Designing a minibinder against a Bradyrhizobium peptidase M41 domain protein

A phenylalanine projects from one of the target's helices, with two of the binder's own helices gathered around it. It belongs to a largely helical site, rich in leucines and edged with charges, on a peptidase M41 domain-containing protein from an unclassified Bradyrhizobium. Every structure and every effect on binding here is a computational judgement, not a measurement.

The target sequence is: MTNDADTIALSKALDADERAAAIHEAGHAVVAHALGADVSFVEMDLGTGNGASCSRNLGDNSKTLAVLVAGYKAELAVAAHELNLSKMLAAHAVRPKRDYQQMQELLLRLPELERLAVLVEGFTLADEKLKANADVVNRIADALFARRFEDKARIEGARWMCCSQPFIAAGEFGPADVAMLR

The 68-residue starting binder is: MSSSSSRFLAFLGFFLGFFVEIIEKLGFDREEIKKPLRKMLPYLSDEQIEEMADFVLKVIEERRKKKR

Modelled complex:
């Protein structure tokens, strides 16, 4: 006989994991958009780890690194006040290795003496854009989470721009105050 | 046994994989490690930054032991 308390605890753990994944992908999308990339869609697929599609070369190693780390930084920003490093690592232990692999590939191509500076600059830039757009991150994450039972939790570029605020209007980089949703 | 496979080490491997290698090659001491960590992880408390700096040095020491 299945214990109802165990079933409820498992369901809450799965929801928390899916919410963290939604925040992760929202972080990628927001930082990429804020740095001038085209974001064609945002999606959460726990099986494949798919994320926002970035169709524009940023042309800057620190900006590229900022987008790569943005998902992780978004999760940290949400959990900062109750951060337990062991619990945070457990939440990330099964997260997409693709971000890590891409970050690793980027850093390995850099001269060794530049790697620390690019790492620090990229992390700092991601934080700056996430802080400036925290409400947009939450709005996108909520929209992805609401779709978690679909085949893919996906928001097309035109759709996520239309569902929210002028800042993410389709094909436009509007005035800066679109971070109103909480 | 993989006692070093704790969730904390997995975090360092995923998040700071190259950070440890960079710090090892630069030869940073504990105080020098804390500065970039604070910049990269501003949401961590001072105690958490200390813990991470100690762990980075611990990983570096373990790597040096394996080379010998």
């Amino acid at each position: 006989m299945t214990n109802d308390a165990d079933t409820i605890a498992l369901s809450k753990a799965l929801d928390a994991d899916e919410r963290a994944a939604a925040i992760h992908e929202a972080g990628h999308a927001v930082v990429a958009h804020a740095l001038g990339a085209d974001v064609s869609f945002v999606e959460m697929d726990l099986g494949t780890g798919n994320g926002a599609s970035c169709s524009r070369n940023l042309g800057d190693n620190s900006k590229t690194l900022a987008v790569l780390v943005a998902g992780y930084k978004a999760e940290l920003a949400v959990a900062a006040h109750e951060l337990n490093l062991s619990k945070m690592l457990a939440a990330h232990a099964v997260r997409p290795k693709r971000d890590y692999q891409q970050m690793q590939e980027l850093l390995l191509r850099l001269p060794e003496l530049e790697r620390l500076a690019v790492l620090v600059e990229g992390f700092t830039l991601a934080d700056e854009k996430l802080k400036a757009n925290a409400d947009v991150v939450n709005r996108i994450a909520d929209a992805l989470f609401a779709r978690r039972f679909e085949d893919k939790a996906r928001i097309e570029g035109a759709r996520w721009m239309c569902c929210s605020q002028p800042f993410i209007a389709a094909g436009e980089f509007g005035p800066a105050d679109v971070a109103m949703l909480r | 046994m993989s006692s070093s496979s704790s969730r904390f080490l997995a975090f360092l491997g995923f998040f700071l994989g190259f950070f440890v290698e960079i710090i090892e090659k630069l030869g940073f001491d504990r105080e020098e490690i804390k500065k970039p960590l604070r910049k990269m992880l501003p949401y961590l408390s001072d105690e958490q930054i200390e813990e991470m700096a100690d762990f980075v040095l611990k990983v570096i020491e373990e790597r040096r032991k394996k080379k010998r």

That phenylalanine is target Phe123, met by binder Phe15 in helix 1 and Met40 in helix 2. Mutations always refer to the binder, and each variant is compared with the current lead, initially the starting design.

After Lys25→Met, Leu26→Tyr and Lys39→Met together, the binder likely binds far more loosely. In helix 1, Lys25 forms a salt bridge with target Glu112 and Leu26 rests against target Leu116, while Lys39 in helix 2 lies on target Val120. The variant cannot be placed reliably. Methionine cannot keep the salt bridge, a plausible cost, but no single mutation can be blamed.

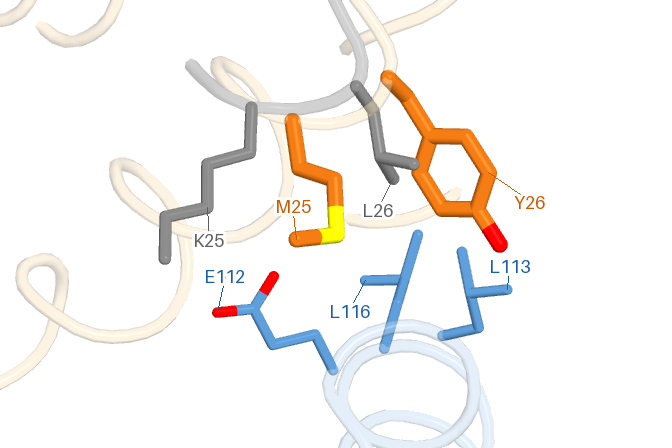
Leu26→Tyr and Lys25→Met overlaid on the earlier pose near target Glu112, Leu113 and Leu116, with old side chains gray, new ones orange and target residues blue. These views use one predicted model apiece and draw its polar contacts as dashes; the text goes by what most predictions agree on, which may be fewer bonds.

Leu12→Val is predicted to be equivalent to the current lead. Either side chain only grazes target Leu89 from helix 1, so there seems little to lose. The binder shifts, and its Phe11 leaves target Tyr72, without apparent cost.

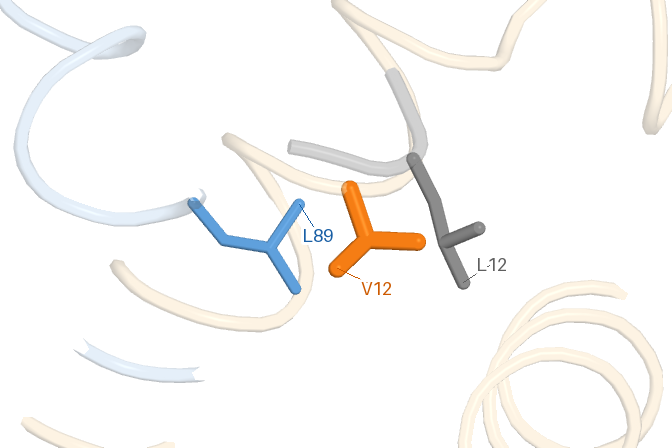
Leu12→Val beside target Leu89.

For the Phe14→Arg variant, binding probably deteriorates sharply. The helix 1 phenylalanine lies against target Tyr100, and with arginine the complex has no dependable arrangement. A long, positive side chain may be a poor substitute for a ring here, particularly with target Lys97 nearby.

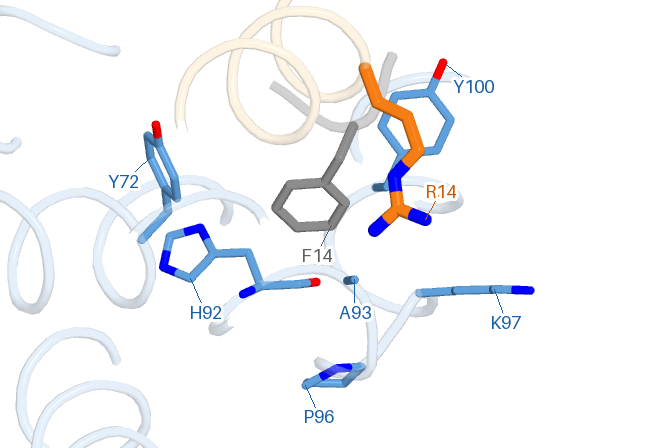
Phe14→Arg overlaid on the earlier pose, among target Tyr72, His92, Pro96, Lys97 and Tyr100.

By the model's account, Tyr43→Glu probably raises affinity. In the loop after helix 2, the tyrosine covers target Ala77 and Ala80. Glutamate still reaches Ala80, adds Leu76 and forms a salt bridge with target Lys73, which appears to outweigh its closeness to the like-charged Asp127. Binder Arg7 also meets target Ala21. This variant becomes the current lead.

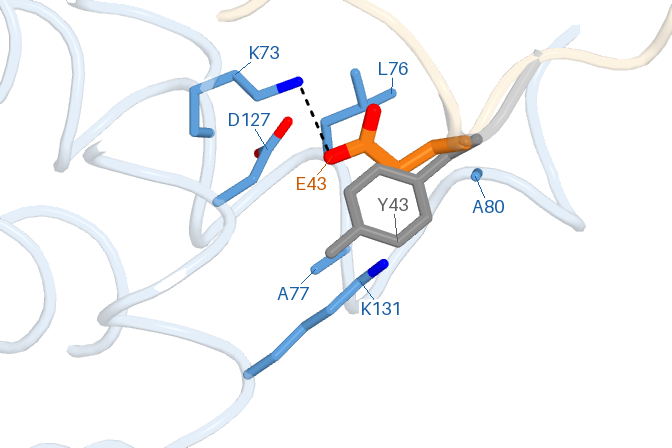
Tyr43→Glu with target Lys73, Leu76, Ala77, Ala80 and Asp127.

Introduced into this binder, Met40→Ala is expected to impair binding. The methionine spans target Leu119, Val120 and Phe123, whereas alanine reaches only Phe123. The backbone hydrogen bond to target Lys73 survives, so the lost hydrophobic bulk is the likely cause. New contacts from binder Lys39 and Leu41 do not make up for it.

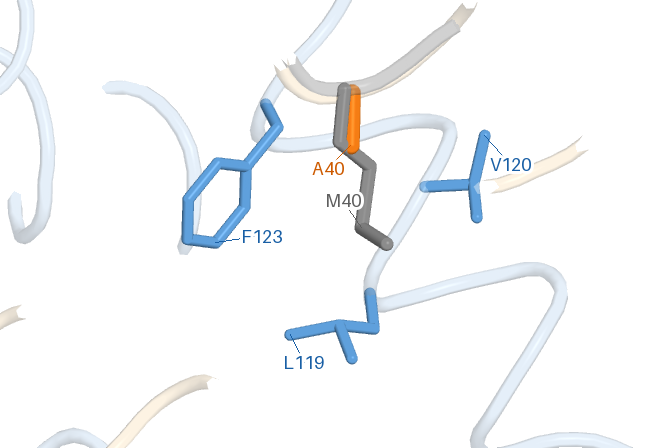
Met40→Ala facing target Leu119, Val120 and Phe123.

Ser5→Glu, Leu12→Phe and Phe28→Ser together probably make no difference to binding. Position 5 stays at the fringe near target Met88. Phe12 settles on target Leu85 and Met88, which leucine only brushed, while the loop serine gives up Phe28's contact with target Leu116. Gain and loss may cancel, or neither may matter much. The lead is unchanged.

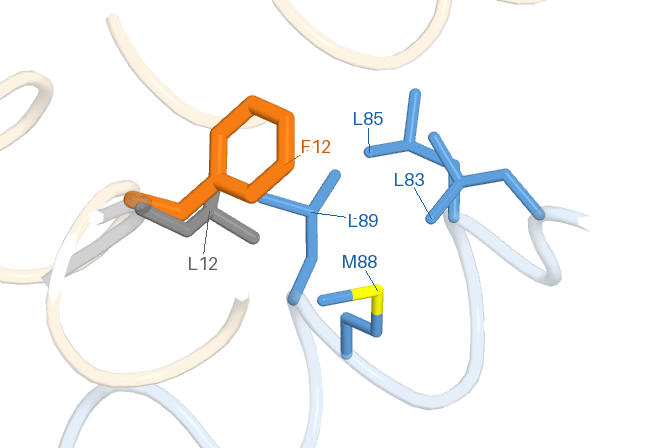
Leu12→Phe near target Leu83, Leu85, Met88 and Leu89.

With Ser5→Gln, the binder likely binds as before. Serine, near the start of helix 1, hardly reaches target Met88, and glutamine finds no lasting partner, as one might expect of a peripheral position.

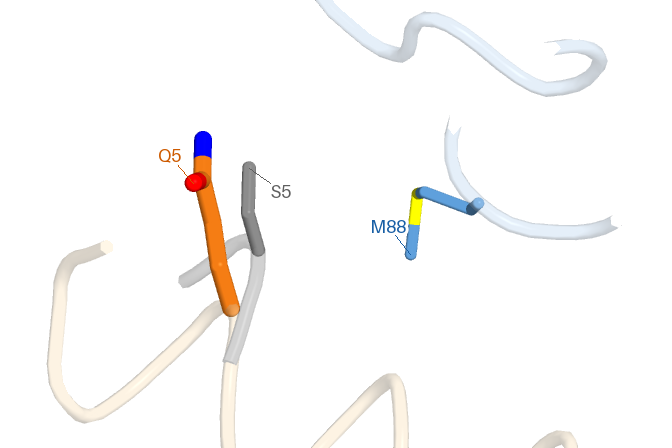
Ser5→Gln near target Met88.

Phe8→Leu is predicted to bind better than the current lead. The helix 1 phenylalanine sits against target Leu76, Leu83 and Met88. Leucine keeps Leu76 and Leu83 but trades Met88 for Tyr72 and Glu75. Binder Leu9 gains target Leu83 and binder Leu41 gains Phe123, although Arg7 leaves Ala21. The smaller hydrophobic side chain may let the binder seat more comfortably. It is carried forward alongside Glu43.

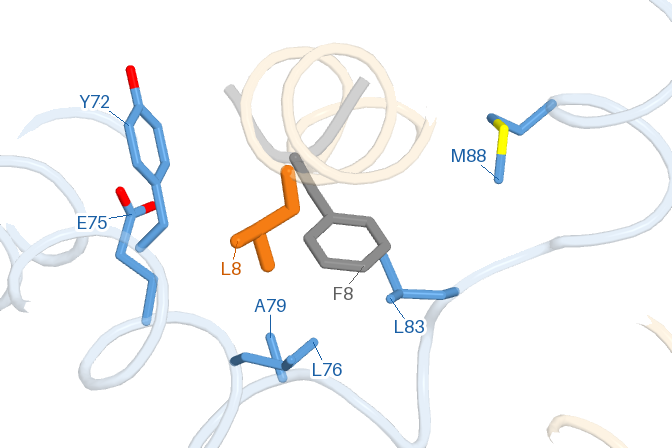
Phe8→Leu among target Tyr72, Glu75, Leu76, Leu83 and Met88.

For the variant combining Phe14→His, Phe18→Leu and Ile23→Ala, all in helix 1, binding probably improves. Phe14 lies against target Pro96, Tyr100 and Met103. Histidine keeps Pro96 and Tyr100, adds His92, and hydrogen bonds to the backbone of His92 and Val94, while its own backbone bonds to Tyr100. Unlike arginine, it offers polar groups on a compact ring, which may suit this spot.

Leu18 retains the phenylalanine's contact with target Leu107, and position 23 has no regular partner either way. Elsewhere, binder Ala10 gains target Val94 and Leu16 gains Met88, while Leu8 leaves Tyr72 and Leu26 loses its hold on Leu116. The histidine is a tempting explanation, but the credit belongs to the set, and all three mutations join the lead.

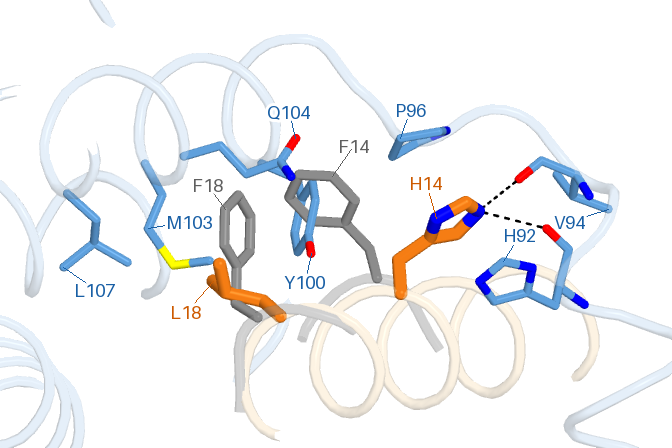
Phe14→His and Phe18→Leu with target His92, Val94, Pro96, Tyr100 and Leu107.

According to the model, Ser4→Pro, Ala10→Arg and Leu26→Arg together probably leave affinity unaltered. Along helix 1, proline exchanges a backbone hydrogen bond to target Asp17 for contact with Ala79, Glu82 and Leu83. Arg10 keeps target Val94, adds Pro96 and bonds to the backbone of Arg95, but brings its charge close to Lys97. Arg26 meets target Leu113, where leucine had skimmed Leu116. These exchanges may balance out, and none is kept.

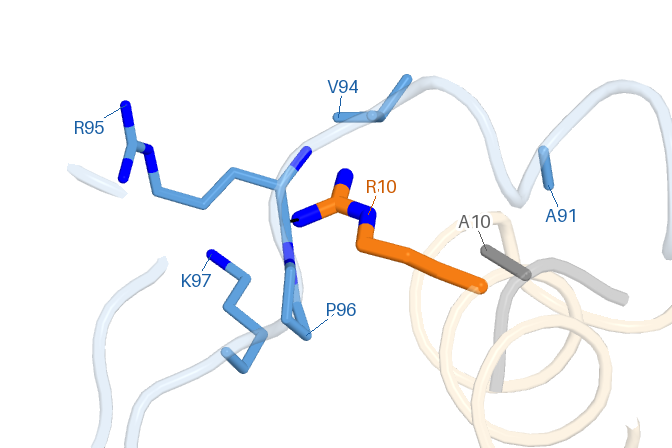
Ala10→Arg beside target Val94, Arg95, Pro96 and Lys97.

When introduced into the lead, Leu9→Gln has no predicted effect on binding. This helix 1 side chain moves from target Leu83 and Leu85 to Lys87 and Met88. Neighboring contacts rearrange, with binder Ser5 gaining a hydrogen bond to target Glu75 and Phe11 losing Val69. Position 9 apparently need not be hydrophobic.

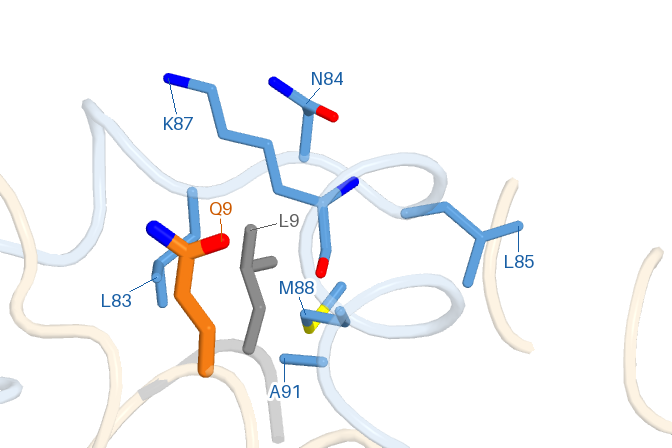
Leu9→Gln near target Leu83, Leu85, Lys87 and Met88.

Leu41→Asp probably impairs binding severely. The leucine, in the loop after helix 2, leans on target Phe123, and the aspartate variant yields no trustworthy complex. Putting a carboxylate against an aromatic face would sacrifice hydrophobic contact and strip water from a charge, which may explain the loss.

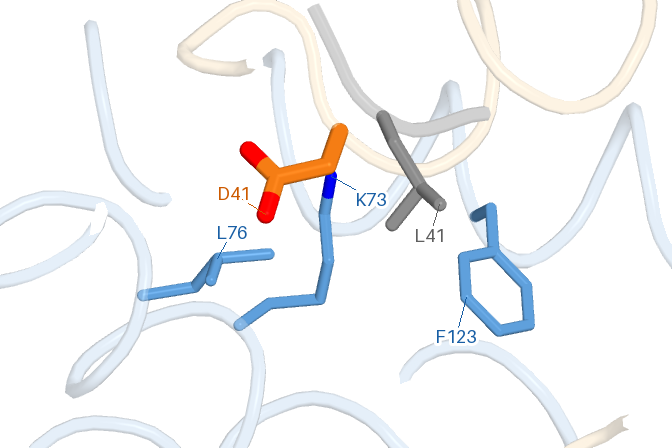
Leu41→Asp overlaid on the earlier pose, with target Lys73, Leu76 and Phe123.

After Arg7→Ser, the binder likely binds about as tightly. The helix 1 arginine forms a salt bridge with target Glu75 but also presses against the positive Lys97, whereas serine merely skims Tyr72. Attraction and repulsion may disappear together.

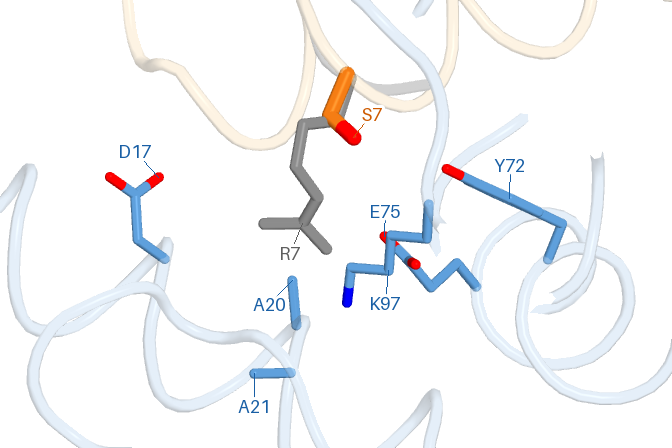
Arg7→Ser near target Tyr72, Glu75 and Lys97.

Leu12→Val, now in the newer lead, is again computed to be equivalent. Leucine lightly brushes target Leu76, Leu83, Leu85 and Met88. Valine sits more firmly on Met88, while binder Glu51 loses Leu85. The position seems indifferent among the hydrophobic side chains tried.

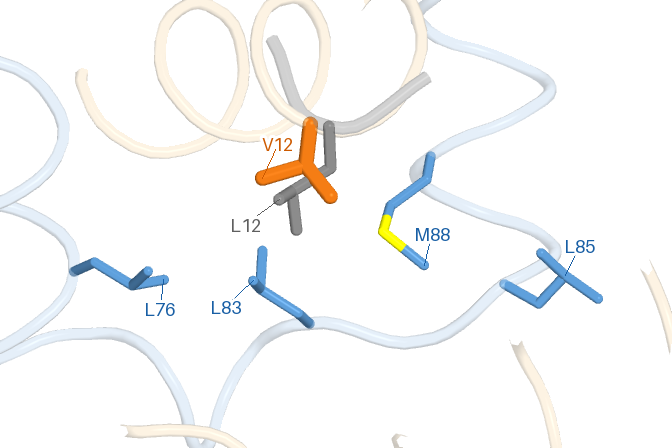
Leu12→Val with target Leu76, Leu83, Leu85 and Met88.

For the Leu57→Met variant, binding probably persists unchanged. Neither side chain engages the target from this position in helix 3. Binder Leu26 regains target Leu116, to no evident benefit.

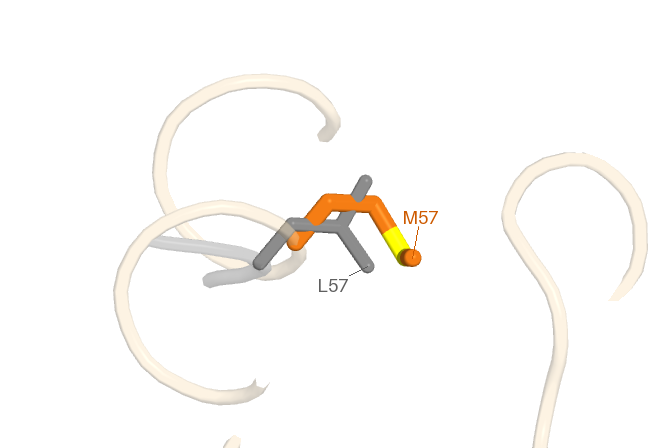
Leu57→Met, with no target residue close enough to be drawn.

The model suggests that Ser4→Pro alone does not alter affinity. Proline lacks an amide hydrogen, and the backbone bond to target Asp17 gives way to contact with Glu82 and Leu83. Binder Ser5 and Arg7 find new partners, while Leu8 and Leu9 lose Leu83, in what looks like an even trade.

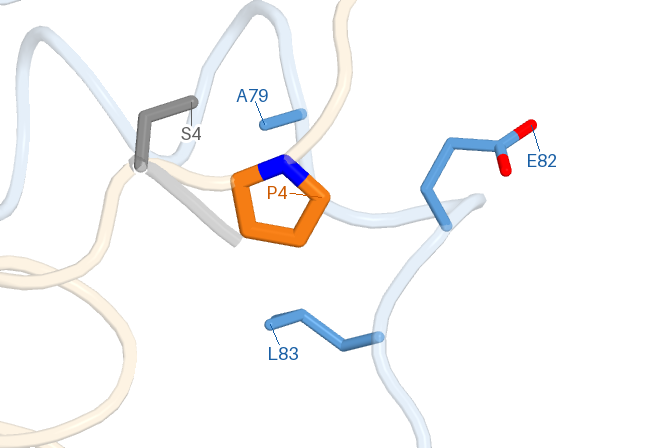
Ser4→Pro near target Ala79, Glu82 and Leu83, with the old binder overlaid on the new pose.

The best design overall carries Phe8→Leu, Phe14→His, Phe18→Leu, Ile23→Ala and Tyr43→Glu. It is predicted to bind far better than the starting binder, with a confidently modelled interface.

Its sequence is: MSSSSSRLLAFLGHFLGLFVEIAEKLGFDREEIKKPLRKMLPELSDEQIEEMADFVLKVIEERRKKKR

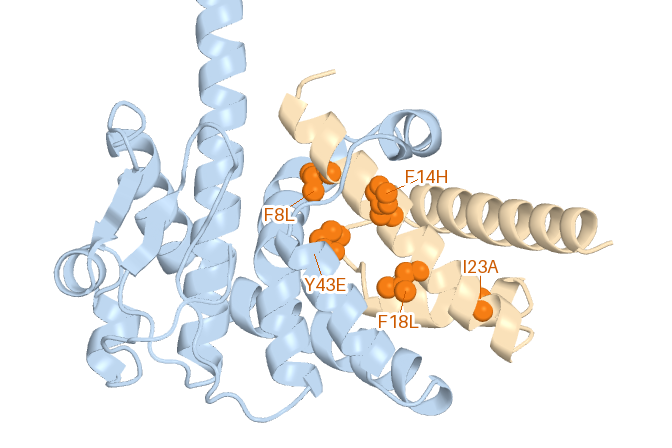
The whole final complex, with the target pale blue, the binder pale orange and side chains that differ from the start as orange spheres.

The predictions favor, above all, hydrophobic cover around target Phe123. Binder position 40 wants a side chain long enough to reach Leu119 and Val120 as well, and position 41 does well with leucine. Phe11 and Phe15 share this surface, though neither was varied. Just beyond it, glutamate is preferred to tyrosine at position 43, where it pairs with target Lys73.

Along helix 1, the predictions favor leucine over phenylalanine at position 8, against target Leu76 and Leu83, and a ring at position 14, against Tyr100. Histidine does best there, though only tested alongside Leu18 and Ala23. Binder positions 4, 5, 7, 9, 12 and 57 tolerate the substitutions tried without gaining from them, so an extra contact is no guarantee of tighter predicted binding. The changes to avoid are alanine at 40, aspartate at 41, arginine at 14, and the combined replacement of Lys25, Leu26 and Lys39, which removes the salt bridge partner of target Glu112.